# Shaping a minibinder against YjbR

Our target is the protein YjbR. The site we are looking at spans several strands, the loops around them and a helical stretch, mixing aromatic and positively charged side chains.

Target sequence: MTSPGDVPSELLDRLRPICLALPEAYEEPAWVGVRWRIRQRTFAHVLTVDPDHQMAYARAAGTDEPVCVLTFRSPVDEVHALVAQGDPFFKPDWGADVLGMVVEEATDWDEVGELLTESYCLLAPKKLMAQVAAPAEQPAPGRPARA

We begin with this 75-residue helical minibinder: QKKLRKRLLKYLKKKDYRKVYDIFRDFYSDEEFRDFLRRSGLSDDDFDFFMNALNFGDDEEIYEAFRKFIKLLPQ

Modelled complex:
């Protein structure tokens, strides 16, 4: 059995700022890997898939070697569209609104940020959604140019 | 030493899901769990439903999934 500590720290260092910036989001160990939740609902789950222990994940991702995967929620028509694009996306065998993505250090983390923010917004109360990605009320002014 | 059923039920009643997950993870790979469900007369769809509840369910769904699982375990 894999444990939460089996996810490479460099991937967690990418995911934590994205997930924990969302209002009231929190991290906890899942039964394998790490998950992020809002109001007791999970919007993101990362794990290292060991094909001998997570065979359903490995089959869905199309791998016979260990990989790290991120699963999250998306509207069903978007799930279908992203799976049709192919790698790095795959469809887990469960949850019509659950999408999987193989992740590595070179992953497009800006895209992950957008995807995980959308996953969170499917679950969060409307008041918290209004706080998501709000810019600062005013950008800090730049320093004046020197003479 | 405690039987698996008794240990899981103890912590599930307390809603101590971290302990429930640790005990479950220590006794089952997903292949072993799938095989156990099949021997109990359940299907791959039941496995996939359980995995969805386990990974993405709210606390009520997780509680109900483990209640059903525990009933399948020997006394």
């Amino acid at each position: 059995m894999t444990s939460p500590g089996d996810v490479p720290s460099e991937l967690l260092d990418r995911l934590r700022p994205i997930c924990l910036a969302l209002p009231e989001a929190y991290e906890e160990p899942a039964w394998v890997g790490v998950r992020w939740r809002i109001r007791q609902r999970t919007f993101a789950h990362v794990l290292t898939v060991d094909p001998d222990h997570q065979m359903a994940y490995a089959r869905a991702a199309g791998t016979d070697e260990p990989v790290c995967v991120l699963t999250f929620r998306s509207p069903v028509d978007e799930v279908h569209a992203l799976v049709a694009q192919g790698d790095p996306f795959f469809k887990p065998d469960w949850g019509a609104d659950v999408l999987g993505m193989v992740v590595e250090e070179a992953t497009d983390w800006d895209e992950v940020g957008e995807l995980l923010t959308e996953s969170y917004c499917l679950l969060a109360p409307k008041k918290l959604m209004a706080q998501v990605a709000a810019p600062a009320e005013q950008p800090a002014p730049g320093r004046p140019a020197r003479a | 030493q405690k039987k698996l059923r008794k240990r899981l039920l103890k912590y599930l009643k307390k809603k101590d899901y971290r302990k429930v997950y640790d005990i479950f993870r220590d006794f089952y790979s997903d292949e072993e769990f799938r095989d156990f469900l099949r021997r109990s007369g359940l299907s791959d769809d039941d496995f996939d439903f359980f995995m969805n509840a386990l990974n993405f369910g709210d606390d009520e769904e997780i509680y109900e999934a483990f209640r059903k699982f525990i009933k399948l375990l020997p006394q």

Every structure here is computer-generated, and every effect on binding is predicted from those structures, not measured. Substitutions are always in the binder, and each candidate is compared with the parent, the best design so far.

## R25I/Y28K/N55A/D59I

R25I/Y28K/N55A/D59I is predicted to bind more loosely than the starting design, which remains the parent. No reliable pose emerges. Binder N55 had hydrogen-bonded to target H45, and binder D59 had paired with target R37. Alanine and isoleucine can do neither, which may explain the loss.

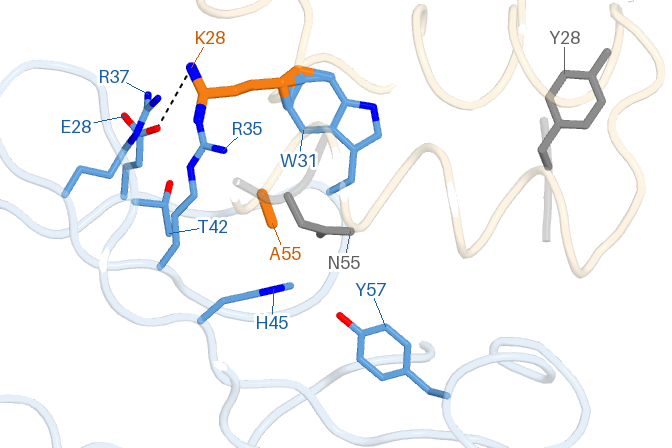
N55A and Y28K with target W31, R35 and H45; old side chains are gray, new ones orange and target residues blue. In every panel, a dashed line is a polar contact in that particular model; some don't hold up in repeat predictions, and the text doesn't count them.

## R18K/D48E/N52V/F56E

Under R18K/D48E/N52V/F56E, predicted binding is better. Binder F56 lay against a patch including target T42, F72 and V98; glutamate instead hydrogen-bonds to target H45, Y57, T71 and W94, all able to donate to a carboxylate.

The longer E48 reaches the target backbone at M55 and A56, V52 adds contact with target Y57, and K18 only grazes target P29. We cannot divide the credit, and all four substitutions go forward.

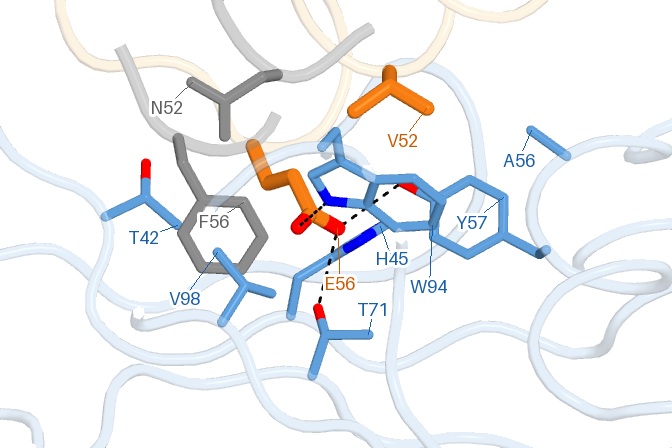
F56E and N52V with target H45, Y57, T71 and W94.

## R38Q/E56Y/F66M

Next is R38Q/E56Y/F66M, and predicted affinity falls sharply. There is no dependable pose to inspect. Binder R38 and F66 had little or no target contact, so suspicion falls on exchanging the hydrogen-bonded glutamate for bulky tyrosine.

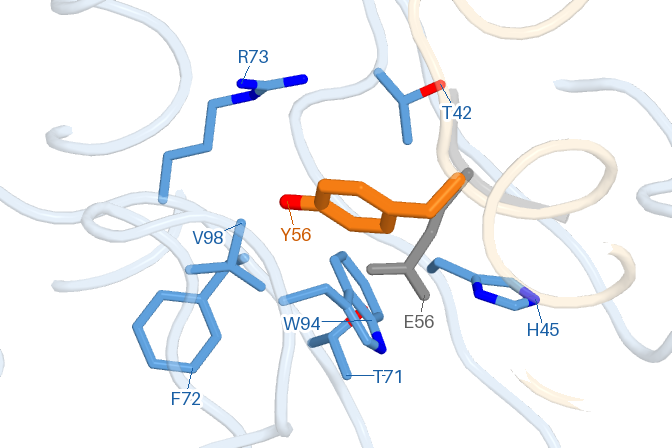
E56Y with target H45, T71 and W94.

## F24Y/G57D/F66V

With F24Y/G57D/F66V applied, binding is expected to be greatly reduced, and the pose is uncertain. Binder G57 sits in a loop, its backbone bonded to target T42. Aspartate may not fit that turn, though the other substitutions could matter too.

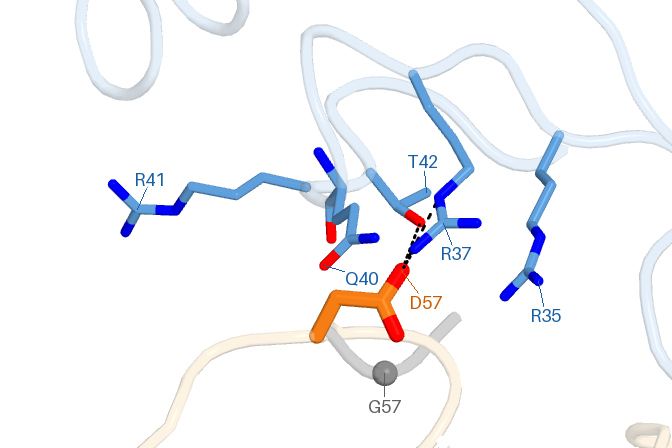
G57D with target R37, R41 and T42.

## F24D/R25M/L54W/D59Q

F24D/R25M/L54W/D59Q is modelled as far looser than the parent, without a convincing pose. Binder F24, R25 and L54 had all rested on target W31. Putting a charge and a larger ring there plausibly spoils the fit, while glutamine cannot keep the salt bridge to target R37.

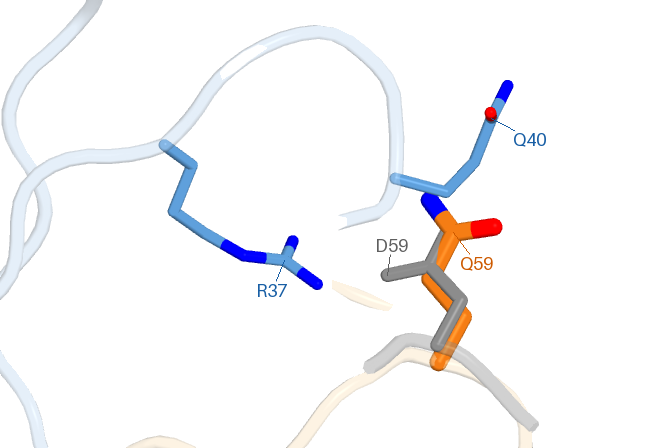
D59Q with target R37 and Q40, the candidate overlaid on the parent's pose.

## F33D/V52L/E56L/D59Q

Under F33D/V52L/E56L/D59Q, computed binding is worse. The binder shifts, and both new leucines touch target W94, but L56 cannot reproduce glutamate's side-chain hydrogen bonds. Binder position 33 lets go of target W31, and position 59 of target R37 and Q40. The new contacts apparently do not compensate.

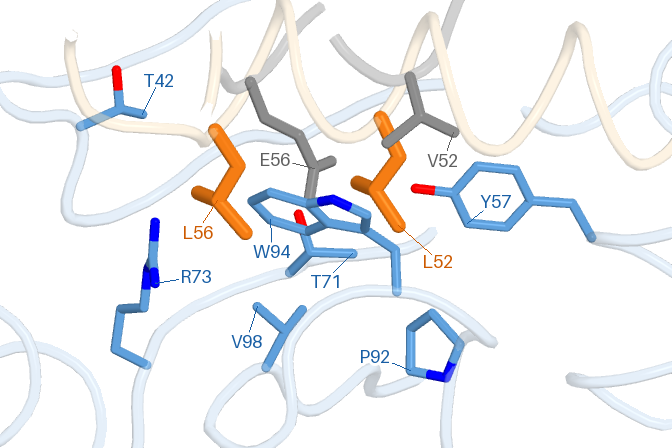
E56L and V52L with target Y57, P92 and W94.

## E56P

Now E56P alone: predicted affinity drops steeply, and no trustworthy pose remains. Proline removes the carboxylate that bonded to target H45, Y57, T71 and W94, and constrains the end of binder helix 4. Either could hurt.

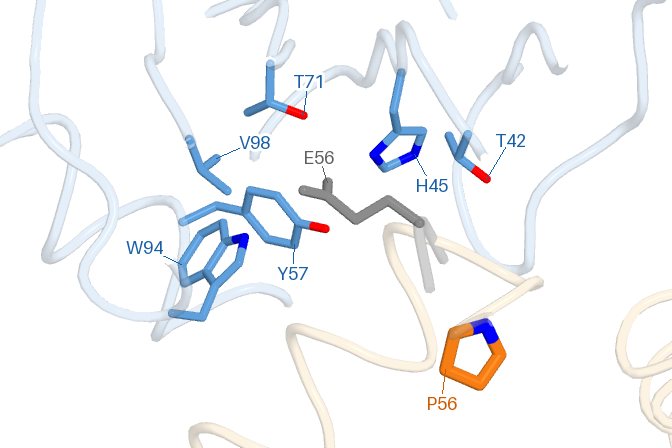
E56P with target H45, Y57 and W94, the candidate overlaid on the parent's pose.

## Y21V/N55Y/F66M

With Y21V/N55Y/F66M applied, modelled binding is much reduced, and the placement is unresolved. Binder Y21 and N55 had hydrogen-bonded to the backbone of the target's A30–V32 loop. Valine lacks the hydroxyl, and tyrosine may be too large for asparagine's place.

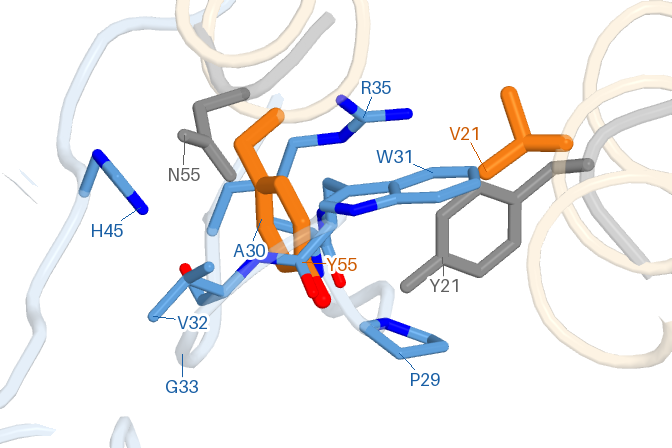
N55Y and Y21V with target A30, W31 and V32, the candidate overlaid on the parent's pose.

## M51F

M51F is predicted to bind more tightly than the parent. Both side chains, on binder helix 4, touch target W31, but a rigid aromatic ring probably complements tryptophan better than flexible methionine does. Nearby, binder N55 gives up packing against W31 and gains a hydrogen bond to target Y57. We keep M51F.

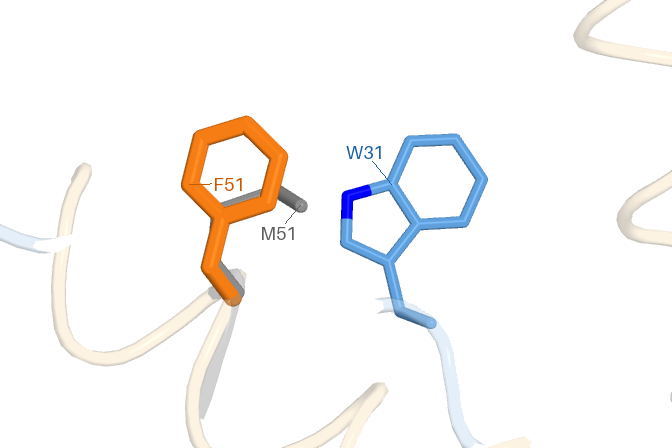
M51F with target W31.

## N55F

Under N55F, predicted binding is far worse, with no credible pose. The binder's small amide had bonded to target Y57 and the backbone of target W31 and V32. Phenylalanine is bulkier and cannot make those bonds, a likely mismatch for this polar spot.

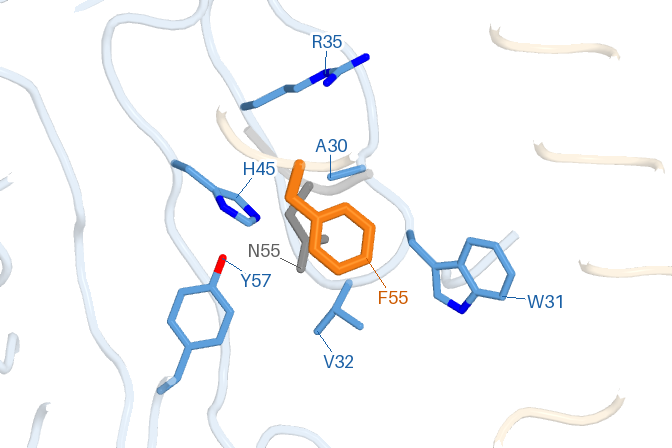
N55F with target W31, V32, H45 and Y57.

## L54I/E56R/I62L

We come to L54I/E56R/I62L, where computed affinity worsens greatly and no pose is secure. Arginine at binder position 56 puts a positive hydrogen-bond donor where an acceptor had served. The branching of binder I54 might also disturb packing against target W31.

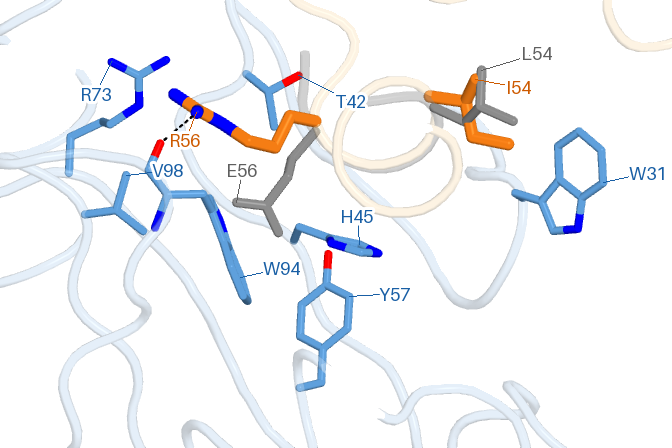
E56R and L54I with target W31, H45 and R73.

## Y28F/E31R/F47Y

With Y28F/E31R/F47Y applied, binding is expected to be enhanced. Binder Y47, on helix 4, gains contact with target M55, while positions 28 and 31 have no lasting contact before or after. Tyrosine is a tempting explanation, but it is not tested alone, and binder F33 and R34 lose contacts. All three substitutions enter the parent.

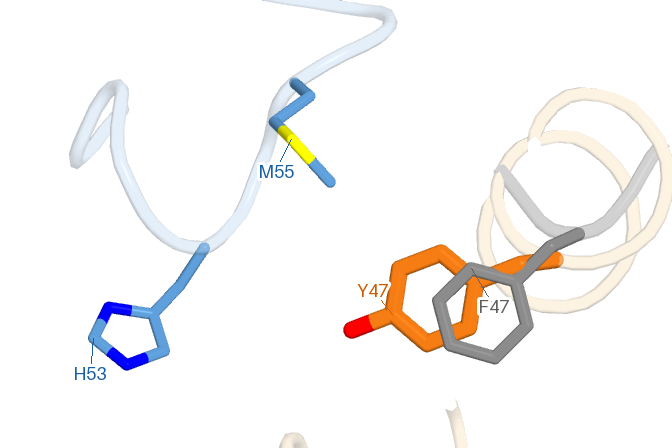
F47Y with target H53 and M55.

## D30P/R34L/E48D/E56F

D30P/R34L/E48D/E56F is predicted to be about level with the parent, which we retain. Binder F56 trades glutamate's hydrogen bonds for broad packing that includes target T42, F72 and V98. Binder P30 meets target W31 and V32, L34 meets target M55, and D48 keeps the salt bridge to target R59. In this company, packing seems able to replace polar bonding.

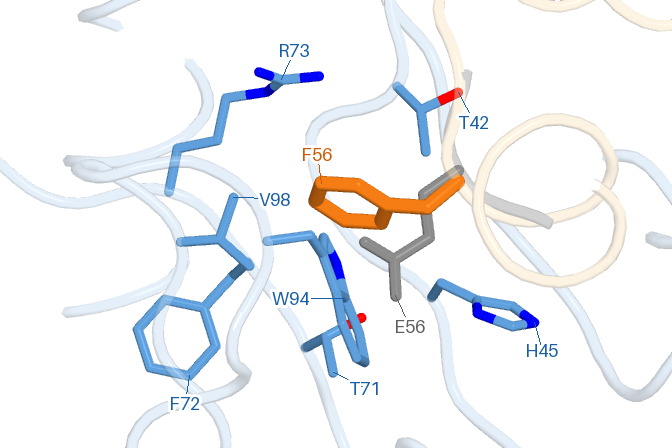
E56F with target T42, F72, R73 and V98.

## Y17A/R25M/D30P

Under Y17A/R25M/D30P, modelled binding is worse. Binder M25 still touches target W31 but loses arginine's bond to its backbone. Binder A17 gives up faint contacts, and P30 moves from target H53 to W31. These contacts do not single out a cause.

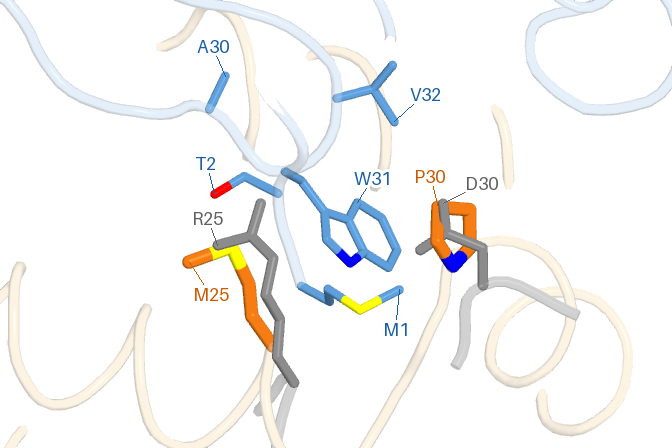
R25M and D30P with target A30, W31 and V32, the parent overlaid on the new pose.

## F51L/L54I/E56Y

Take F51L/L54I/E56Y: predicted affinity declines severely. Binder L51 and I54 still touch target W31, though perhaps less snugly. Binder Y56 lies against target T42 and V98 without glutamate's hydrogen bonds, and binder F49 leaves target W94. Several losses may be adding up.

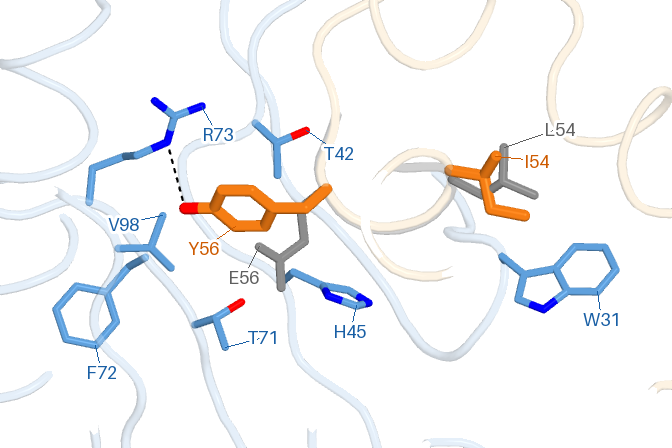
E56Y and L54I with target W31, H45 and V98.

## R25K/D30H/I62L

With R25K/D30H/I62L applied, binding is expected to be much weaker. Binder K25 preserves arginine's contacts with target W31, and L62 stays peripheral. Binder H30 loses target H53, and N55 loses its bond to target Y57, but these changes hardly explain so large a drop.

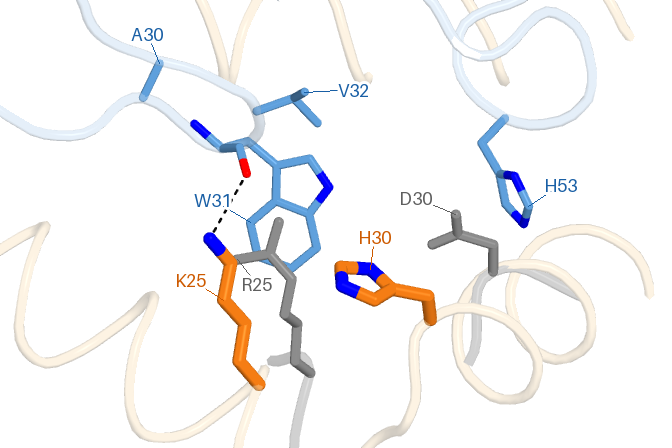
R25K and D30H with target W31 and H53.

## R25M

R25M alone is computed to bind far more loosely than the parent. Methionine, on binder helix 2, rests against target W31 but cannot donate a hydrogen bond to its backbone. The links from binder Y21 to target R35 and binder E48 to target R59 also vanish, suggesting that arginine helps position the wider interface.

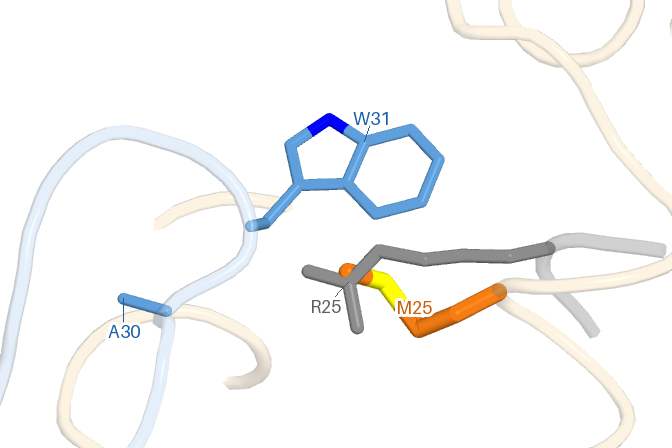
R25M with target A30 and W31, the parent overlaid on the new pose.

## K19G

Under K19G, predicted binding is far worse. Neither residue steadily touches the target, so direct contacts offer no explanation. Glycine's flexibility may destabilize binder helix 2, which presents Y21, F24 and R25 to the target.

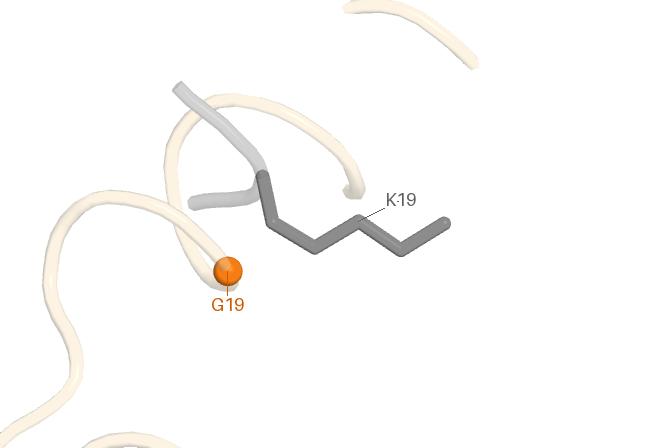
K19G, with no target residue near enough to draw.

## D30P

For D30P alone, predicted affinity is roughly maintained, and the parent stays. Proline, on binder helix 3, exchanges target H53 for W31. Binder R25 loses its bond to the W31 backbone while binder Y21 gains one, so the changes may cancel.

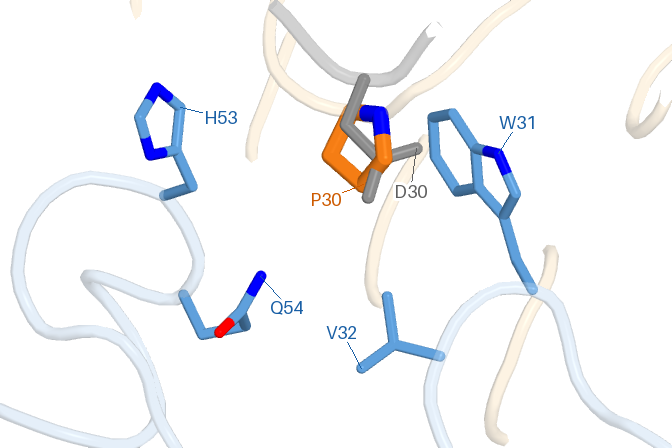
D30P with target W31, V32 and H53, the parent overlaid on the new pose.

## R18K/Y28F/E31R/F47Y/D48E/M51F/N52V/F56E

These substitutions make up our best design. It is predicted to bind far better than the start, with a confidently modelled interface.

Final sequence: QKKLRKRLLKYLKKKDYKKVYDIFRDFFSDREFRDFLRRSGLSDDDYEFFFVALNEGDDEEIYEAFRKFIKLLPQ

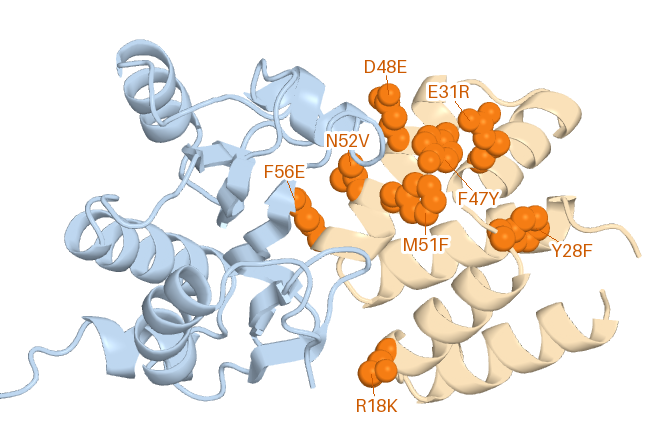
The final complex, with the target pale blue, the binder pale orange and side chains that differ from the start as orange spheres.

So what does YjbR want from a binder? The predictions favor surrounding target W31 with aromatic and hydrophobic side chains: binder Y21, F24, L54 and F51, whose benefit we see in isolation. Beside them, binder position 25 does better with arginine than methionine.

Binder helix 4 carries much of the rest. Its Y47, F49 and V52 cover target M55, W94 and Y57, and an acid at 48 pairs with target R59. The predictions favor a small hydrogen-bonding amide at 55 and glutamate at 56, although phenylalanine at 56 holds level in one combination. Just beyond, they favor keeping binder G57 in the loop and D59 opposite target R37, though neither is tested alone.

They argue against binder substitutions that put an aromatic ring at 55, proline at 56 or glycine at 19. Tyrosine, leucine and arginine at 56 also appear only in candidates predicted to bind more weakly, always alongside other substitutions.